Designing a nanobody against a bacterial ABM domain-containing protein

The target is a bacterial ABM domain-containing protein: MLIRVVRMKFRPEAVPAFLENFEANKNSIRNFPGCQHLELWQDHDSENIFMTYSHWESEEALNQYRDSELFKSVWSFTRALFSEKPQALSSKKMQEVGK

The starting nanobody, numbered sequentially along its chain, is: EVQLVESGGGLVQPGGSLRLSCAASGRGFSTLLLAWYRQAPGKGRELVAGITFRGTTFYADSVKGRFTISRDNAKNTLYLQMNSLRPEDTAVYYCVAYPNLLGGTSSGGFENFEYWGQGTLVTVSS

Co-folded model of the target and the binder:
Amino acid sequence: MLIRVVRMKFRPEAVPAFLENFEANKNSIRNFPGCQHLELWQDHDSENIFMTYSHWESEEALNQYRDSELFKSVWSFTRALFSEKPQALSSKKMQEVGK
Amino acid sequence: EVQLVESGGGLVQPGGSLRLSCAASGRGFSTLLLAWYRQAPGKGRELVAGITFRGTTFYADSVKGRFTISRDNAKNTLYLQMNSLRPEDTAVYYCVAYPNLLGGTSSGGFENFEYWGQGTLVTVSS
Repeated sequence: MLIRVVRMKFRPEAVPAFLENFEANKNSIRNFPGCQHLELWQDHDSENIFMTYSHWESEEALNQYRDSELFKSVWSFTRALFSEKPQALSSKKMQEVGK
Repeated sequence: EVQLVESGGGLVQPGGSLRLSCAASGRGFSTLLLAWYRQAPGKGRELVAGITFRGTTFYADSVKGRFTISRDNAKNTLYLQMNSLRPEDTAVYYCVAYPNLLGGTSSGGFENFEYWGQGTLVTVSS
């Protein structure tokens, strides 16, 4: 399982447009083959910073999503809304600590 | 497919106004995400304003308060009202459309992820 985090900083006035676009596409992304989990996070202090947090069954599954018409369509509009370059990272879970 | 044709460009004095239009043909205008970009001589293309299919608007800081983007879904037309024009607004203005795959519909019959018009020249000079 691959964990993917994408951090995006938007032009402040573009935040409603980003959220509208995410709302319209979130279920399609979540149901894309190999997607196991999807969350949208807003930074605690900055209203214009957001992160997507997602789980993919493999790096290949993530790459198939990133090559898809769905991703390219969503991203073409989303990238126009940024105030700085996004950051993305892929990780694997090393440990999970219970109570 | 979507085809976009801009009009309304021209020569105007500083402080003047122009209204740009973008006529869209093809399918699905009401579902498109729409924007205006501009390119000044010797520079890259930059975002001017955008409008979503629900009418949510956003603007570059350099034009905020002076320019107004709007859409008329009945006429398949995107507009840019430009007021208080300055010499630095001189550029070729482009209409841009982004297909939206609402509800997870595959491609929606679109072959591209963004569509551009050929541009209309706006010159602001005394």

Every structure and effect described here comes from computational prediction, not measurement.

What would you expect p.Ser106Arg, in the binder's CDR3 loop, to do to binding? It is predicted to weaken it greatly. Ser106 only grazes the target's Glu69, and although arginine might seem a natural partner for glutamate, the design has no reliable binding pose. The long side chain may not fit here.

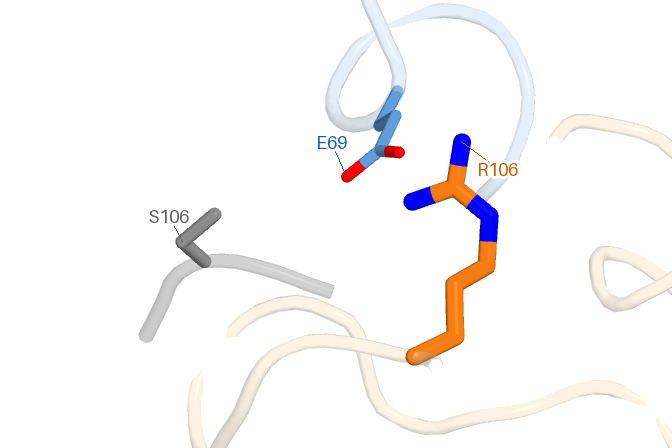
The p.Ser106Arg change beside target Glu69, laid onto the earlier pose, with the old side chain gray, the new one orange and the target blue. Only one of the repeated predictions is pictured each time, with dashes for its possible hydrogen bonds; the discussion ignores those that don't recur across predictions.

Is the p.Tyr98Ile design, also changed in CDR3, worse at binding than the incumbent, our best design so far? Yes, it is predicted to be far worse. Tyr98 lies against the target's Ser76 and Phe77, while with isoleucine the binder cannot be placed with confidence. A short, branched side chain probably cannot replace the flat ring.

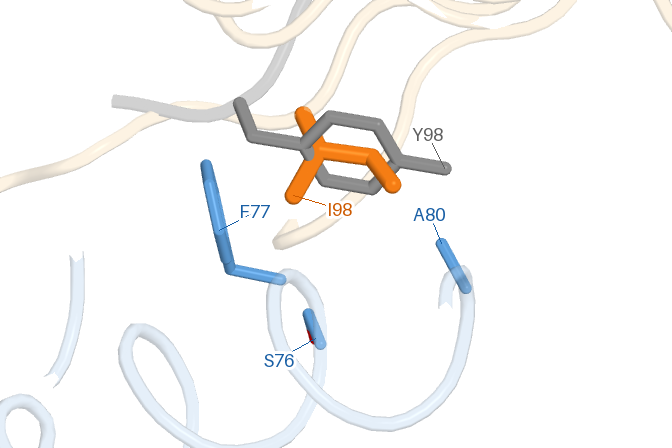
The p.Tyr98Ile change with target Ser76, Phe77 and Ala80.

Is binding worse or better with p.Ser107Gly in CDR3? Better, by prediction, and this design becomes the incumbent. Serine brushes the target's Glu69, glycine makes no lasting contact, and binder Pro99 loses its backbone hydrogen bond to target Ser73. These contacts do not explain the gain; perhaps glycine lets the loop bend more comfortably.

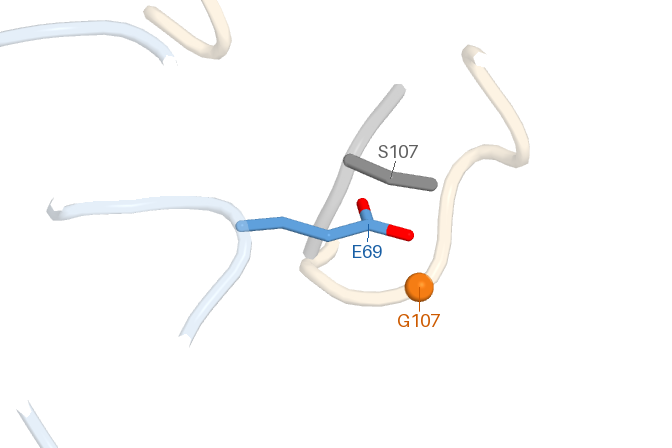
The p.Ser107Gly change near target Glu69, with the old binder laid onto the new pose.

What should p.Leu101Thr, in CDR3, do to binding, if anything? It is expected to strengthen it, and the change is carried forward. In the incumbent, Leu101 rests against the target's Glu69; threonine instead lightly touches target Asn25, Leu70 and Ser73. A smaller, polar side chain may suit this largely polar patch better.

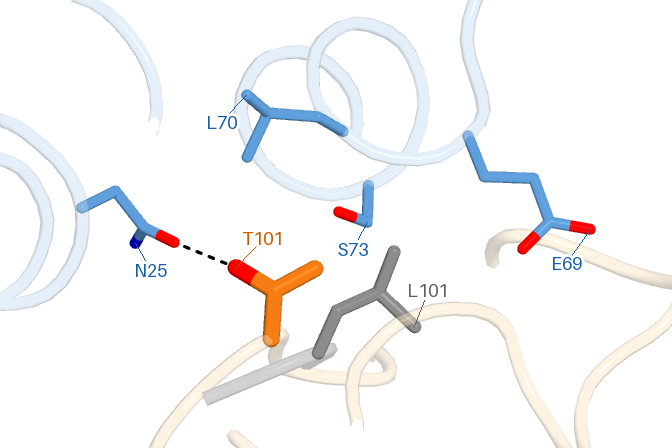
The p.Leu101Thr change among target Asn25, Glu69, Leu70 and Ser73.

Does the p.Gly107Arg design bind worse than the incumbent? Yes, far worse in the prediction. Neither residue holds a contact with the target from this CDR3 position, but the binder's framework residue Leu47 loses its packing on target Arg11. The harm may be indirect, with a reshaped loop shifting how the binder sits.

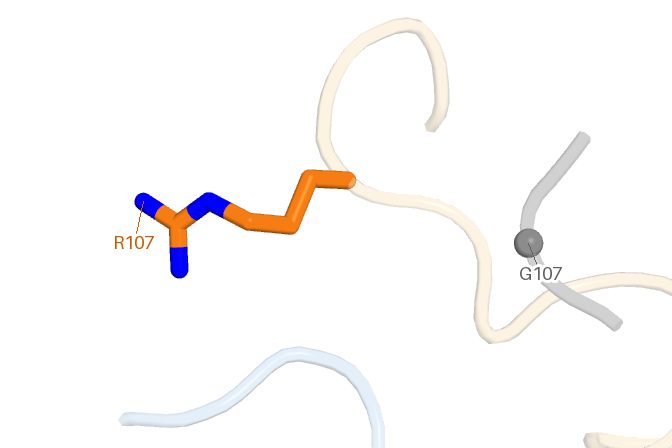
The p.Gly107Arg change, with the old binder laid onto the new pose and no target residue close enough to draw.

Is binding worse or better with p.Tyr98Val in CDR3? Predicted binding is much worse. The incumbent's tyrosine spans target Ser76, Phe77 and Ala80, and the valine design yields no trustworthy complex. Like isoleucine, valine probably lacks the reach to cover this stretch of helix.

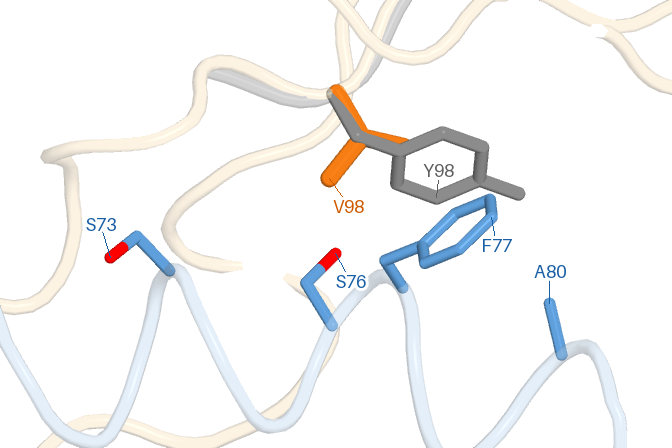
The p.Tyr98Val change, laid onto the earlier pose, with target Ser73, Ser76, Phe77 and Ala80.

What would you expect from p.Gly107Asn in CDR3? The computed result is much weaker binding. Where glycine has no steady partner, asparagine packs against target Glu69 and hydrogen-bonds to target Ser73, yet binder Phe53 loses contact with target Ala24. Serine, arginine and asparagine all trail glycine, suggesting that backbone freedom or small size matters more here than added contacts.

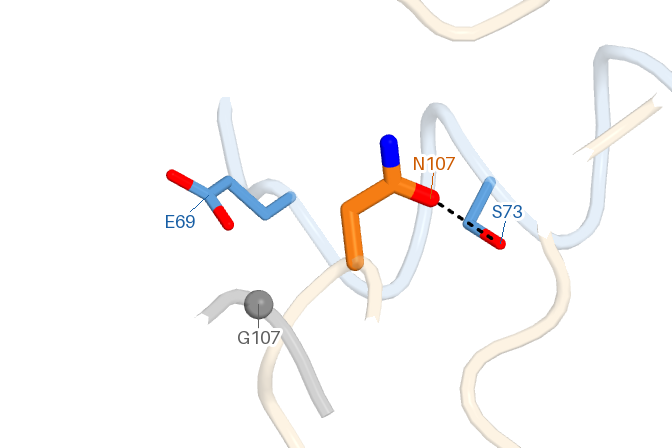
The p.Gly107Asn change with target Glu69 and Ser73.

Is the p.Asn100Gln design, changed in CDR3, a poorer binder than the incumbent? No, it is predicted to be about equivalent, and Asn100 stays. Asparagine skims the target's Asn21 and Asn25, while the longer glutamine hydrogen-bonds to the backbone of target Ser73. That bond may only repay the cost of ordering a longer side chain.

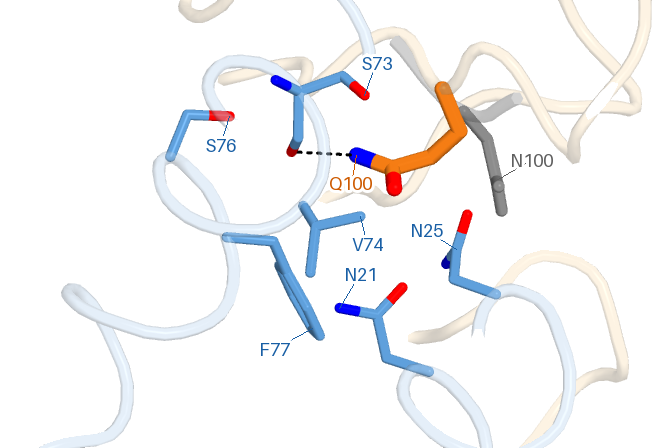
The p.Asn100Gln change with target residues including Asn21, Asn25 and Ser73.

Does binding get worse or better with p.Thr52Gln in CDR2? Far worse, according to the prediction. Thr52 nestles against the target's Ala17 and Glu20 and hydrogen-bonds to that glutamate. With glutamine, no dependable pose emerges. It can donate hydrogen bonds too, but is probably too long for this close fit.

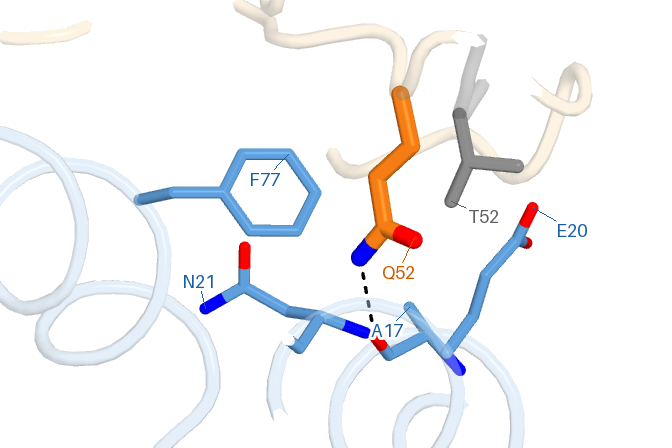
The p.Thr52Gln change with target Ala17, Glu20, Asn21 and Phe77.

What might p.Phe113Ser, in CDR3, do to the strength of binding? It is predicted to reduce it sharply. Phe113 lies across target Glu69, Lys72 and Ser73, and its backbone hydrogen-bonds to target Ser76; serine keeps only the Lys72 contact. Binder Arg54 gains a salt bridge to target Glu20, and binder Pro99 regains its backbone bond to target Ser73, but these apparently cannot make up for the ring.

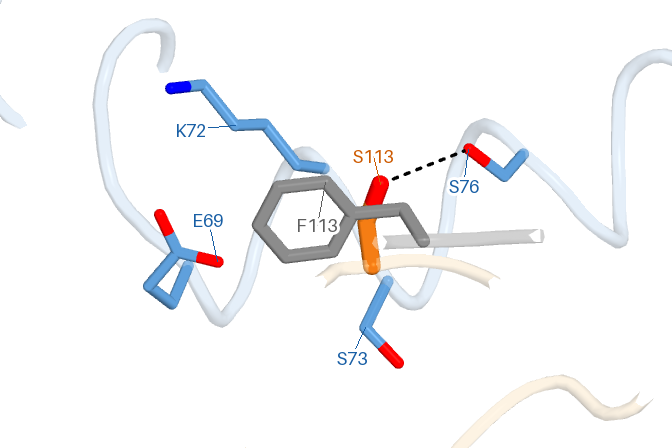
The p.Phe113Ser change with target Glu69, Lys72, Ser73 and Ser76.

Is the p.Tyr98Phe design worse at binding than the incumbent? Yes, it is modelled as far worse. Phenylalanine retains the CDR3 ring that meets target Ser76, Phe77 and Ala80, yet the binder's placement becomes uncertain. This suggests that the hydroxyl matters as well, though tyrosine's packing contacts do not show why.

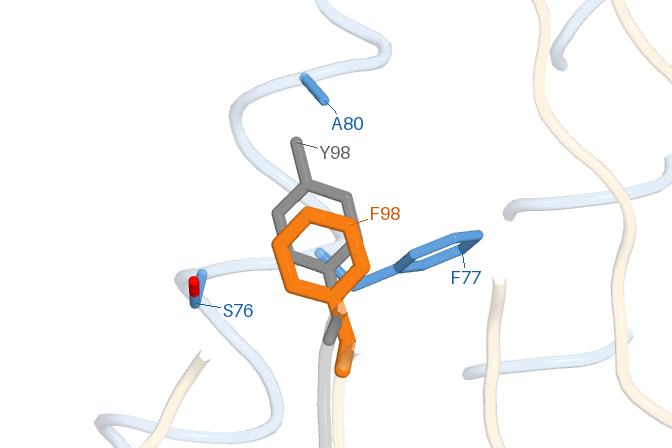
The p.Tyr98Phe change with target Ser76, Phe77 and Ala80.

Is binding worse or better with p.Phe58Tyr in CDR2? It is expected to be much worse. Phe58 sits among target Glu13, Ala14, Ala17, Phe77 and Leu81, and the tyrosine design finds no convincing pose. This mostly nonpolar site may offer a hydroxyl neither room nor a well-placed partner.

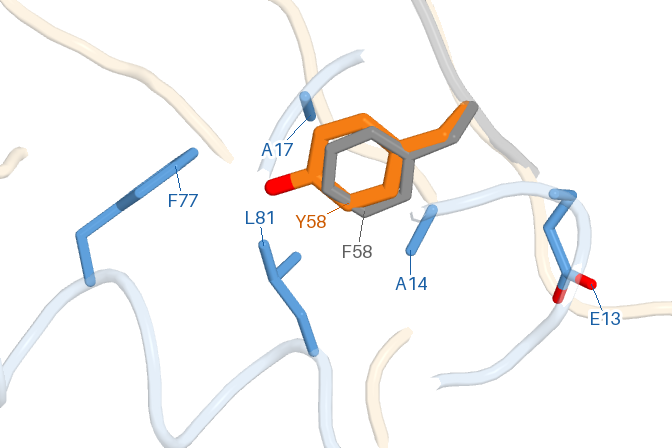
The p.Phe58Tyr change among target Glu13, Ala14, Ala17, Phe77 and Leu81.

What effect, if any, would you expect from p.Leu102Ile in CDR3? Predicted binding falls steeply. Leucine packs against target Ala24, whereas isoleucine has no stable contact. Binder Leu47 also leaves target Arg11, although binder Arg54 gains a salt bridge to target Glu20 and binder Thr56 meets target Ala17. Branching closer to the backbone may spoil the loop's fit.

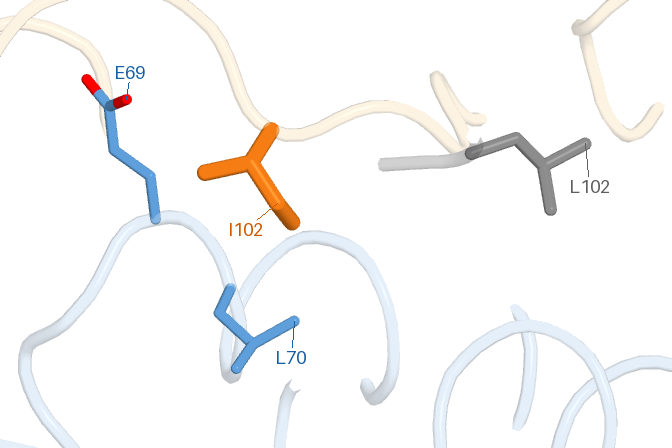
The p.Leu102Ile change near target Glu69 and Leu70, with the old binder laid onto the new pose.

Does the p.Phe113Leu design bind worse than the incumbent? Yes, the computed loss is large. At this CDR3 position leucine keeps the packing on target Lys72 and the backbone bond to target Ser76, but gives up target Glu69 and Ser73. Binder Phe58 also loses target Phe77. Hydrophobicity alone seems insufficient without the ring's breadth.

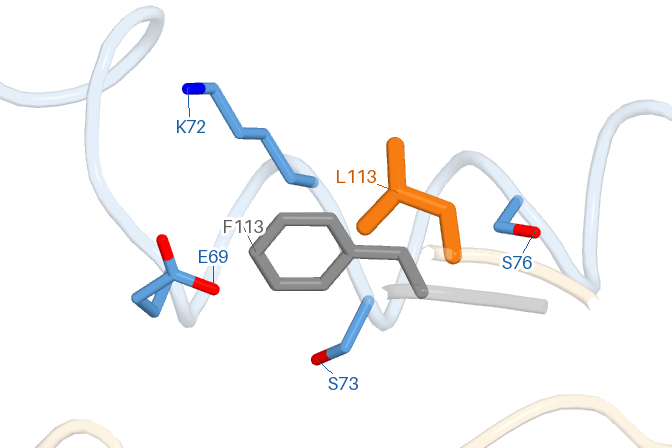
The p.Phe113Leu change with target Glu69, Lys72, Ser73 and Ser76.

Is binding worse or better with p.Leu33Asn in CDR1? Better, in the prediction, and this design becomes the incumbent. Both side chains rest on the target's Phe77, and binder Thr52 now reaches that ring too. The slightly smaller asparagine may let neighboring residues close around it.

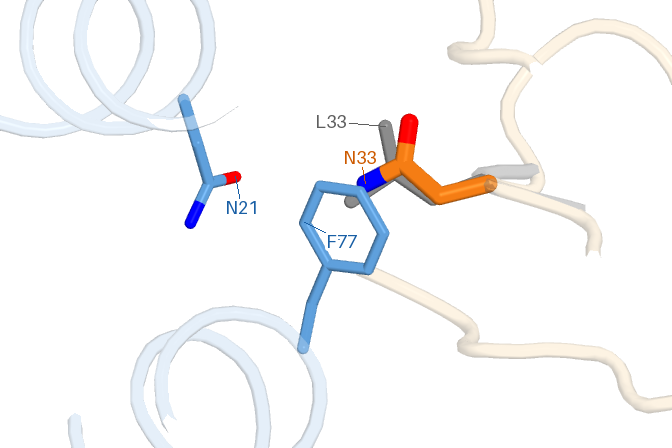
The p.Leu33Asn change with target Asn21 and Phe77.

What would you expect p.Tyr98Asn, in CDR3, to do? It is predicted to weaken binding greatly. Asparagine hydrogen-bonds to target Ser76 and still touches target Phe77, but lacks tyrosine's packing on Ser76 and Ala80. Binder Leu47 shifts from target Arg11 to Ala80, and binder Thr56 and Pro99 gain contacts with target Ala17 and Ser73, respectively, while binder Thr101 and Phe110 both lose target Glu69. A polar group without the ring appears inadequate.

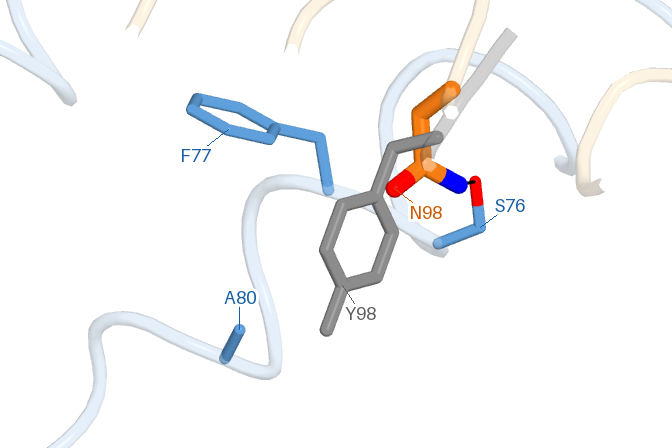
The p.Tyr98Asn change with target Ser76, Phe77 and Ala80.

The best design overall carries p.Ser107Gly, p.Leu101Thr and p.Leu33Asn. It has a confidently modelled interface and is predicted to bind far better than the starting nanobody. Its sequence is: EVQLVESGGGLVQPGGSLRLSCAASGRGFSTLNLAWYRQAPGKGRELVAGITFRGTTFYADSVKGRFTISRDNAKNTLYLQMNSLRPEDTAVYYCVAYPNTLGGTSGGGFENFEYWGQGTLVTVSS

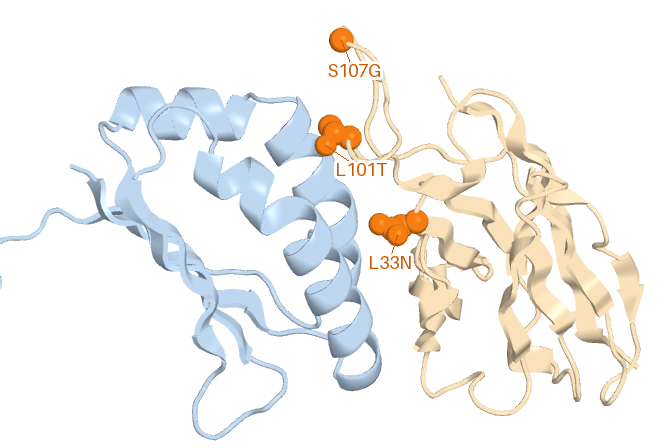
The whole final complex, with the target pale blue, the binder pale orange and the side chains changed from the start as orange spheres.

So what does this target want from a binder? The predictions favor closely matched aromatic side chains on its helices: binder Phe58 in the site around target Ala17, Phe77 and Leu81; binder Tyr98, with both ring and hydroxyl, over target Ser76, Phe77 and Ala80; and binder Phe113 across target Glu69, Lys72 and Ser73. Around these, they favor compact polar binder residues, with Thr52 bonding to target Glu20, Asn33 against target Phe77 and Thr101 now against target Glu69. They also favor binder Leu102 at target Ala24, and glycine at binder position 107.

The predictions argue against shrinking the aromatics at binder positions 98 and 113, lengthening Thr52, or adding bulk at 106 and 107. Even one hydroxyl or a shifted branch can be costly, and a new hydrogen bond or salt bridge is no assurance of better predicted binding when packing is lost along the way.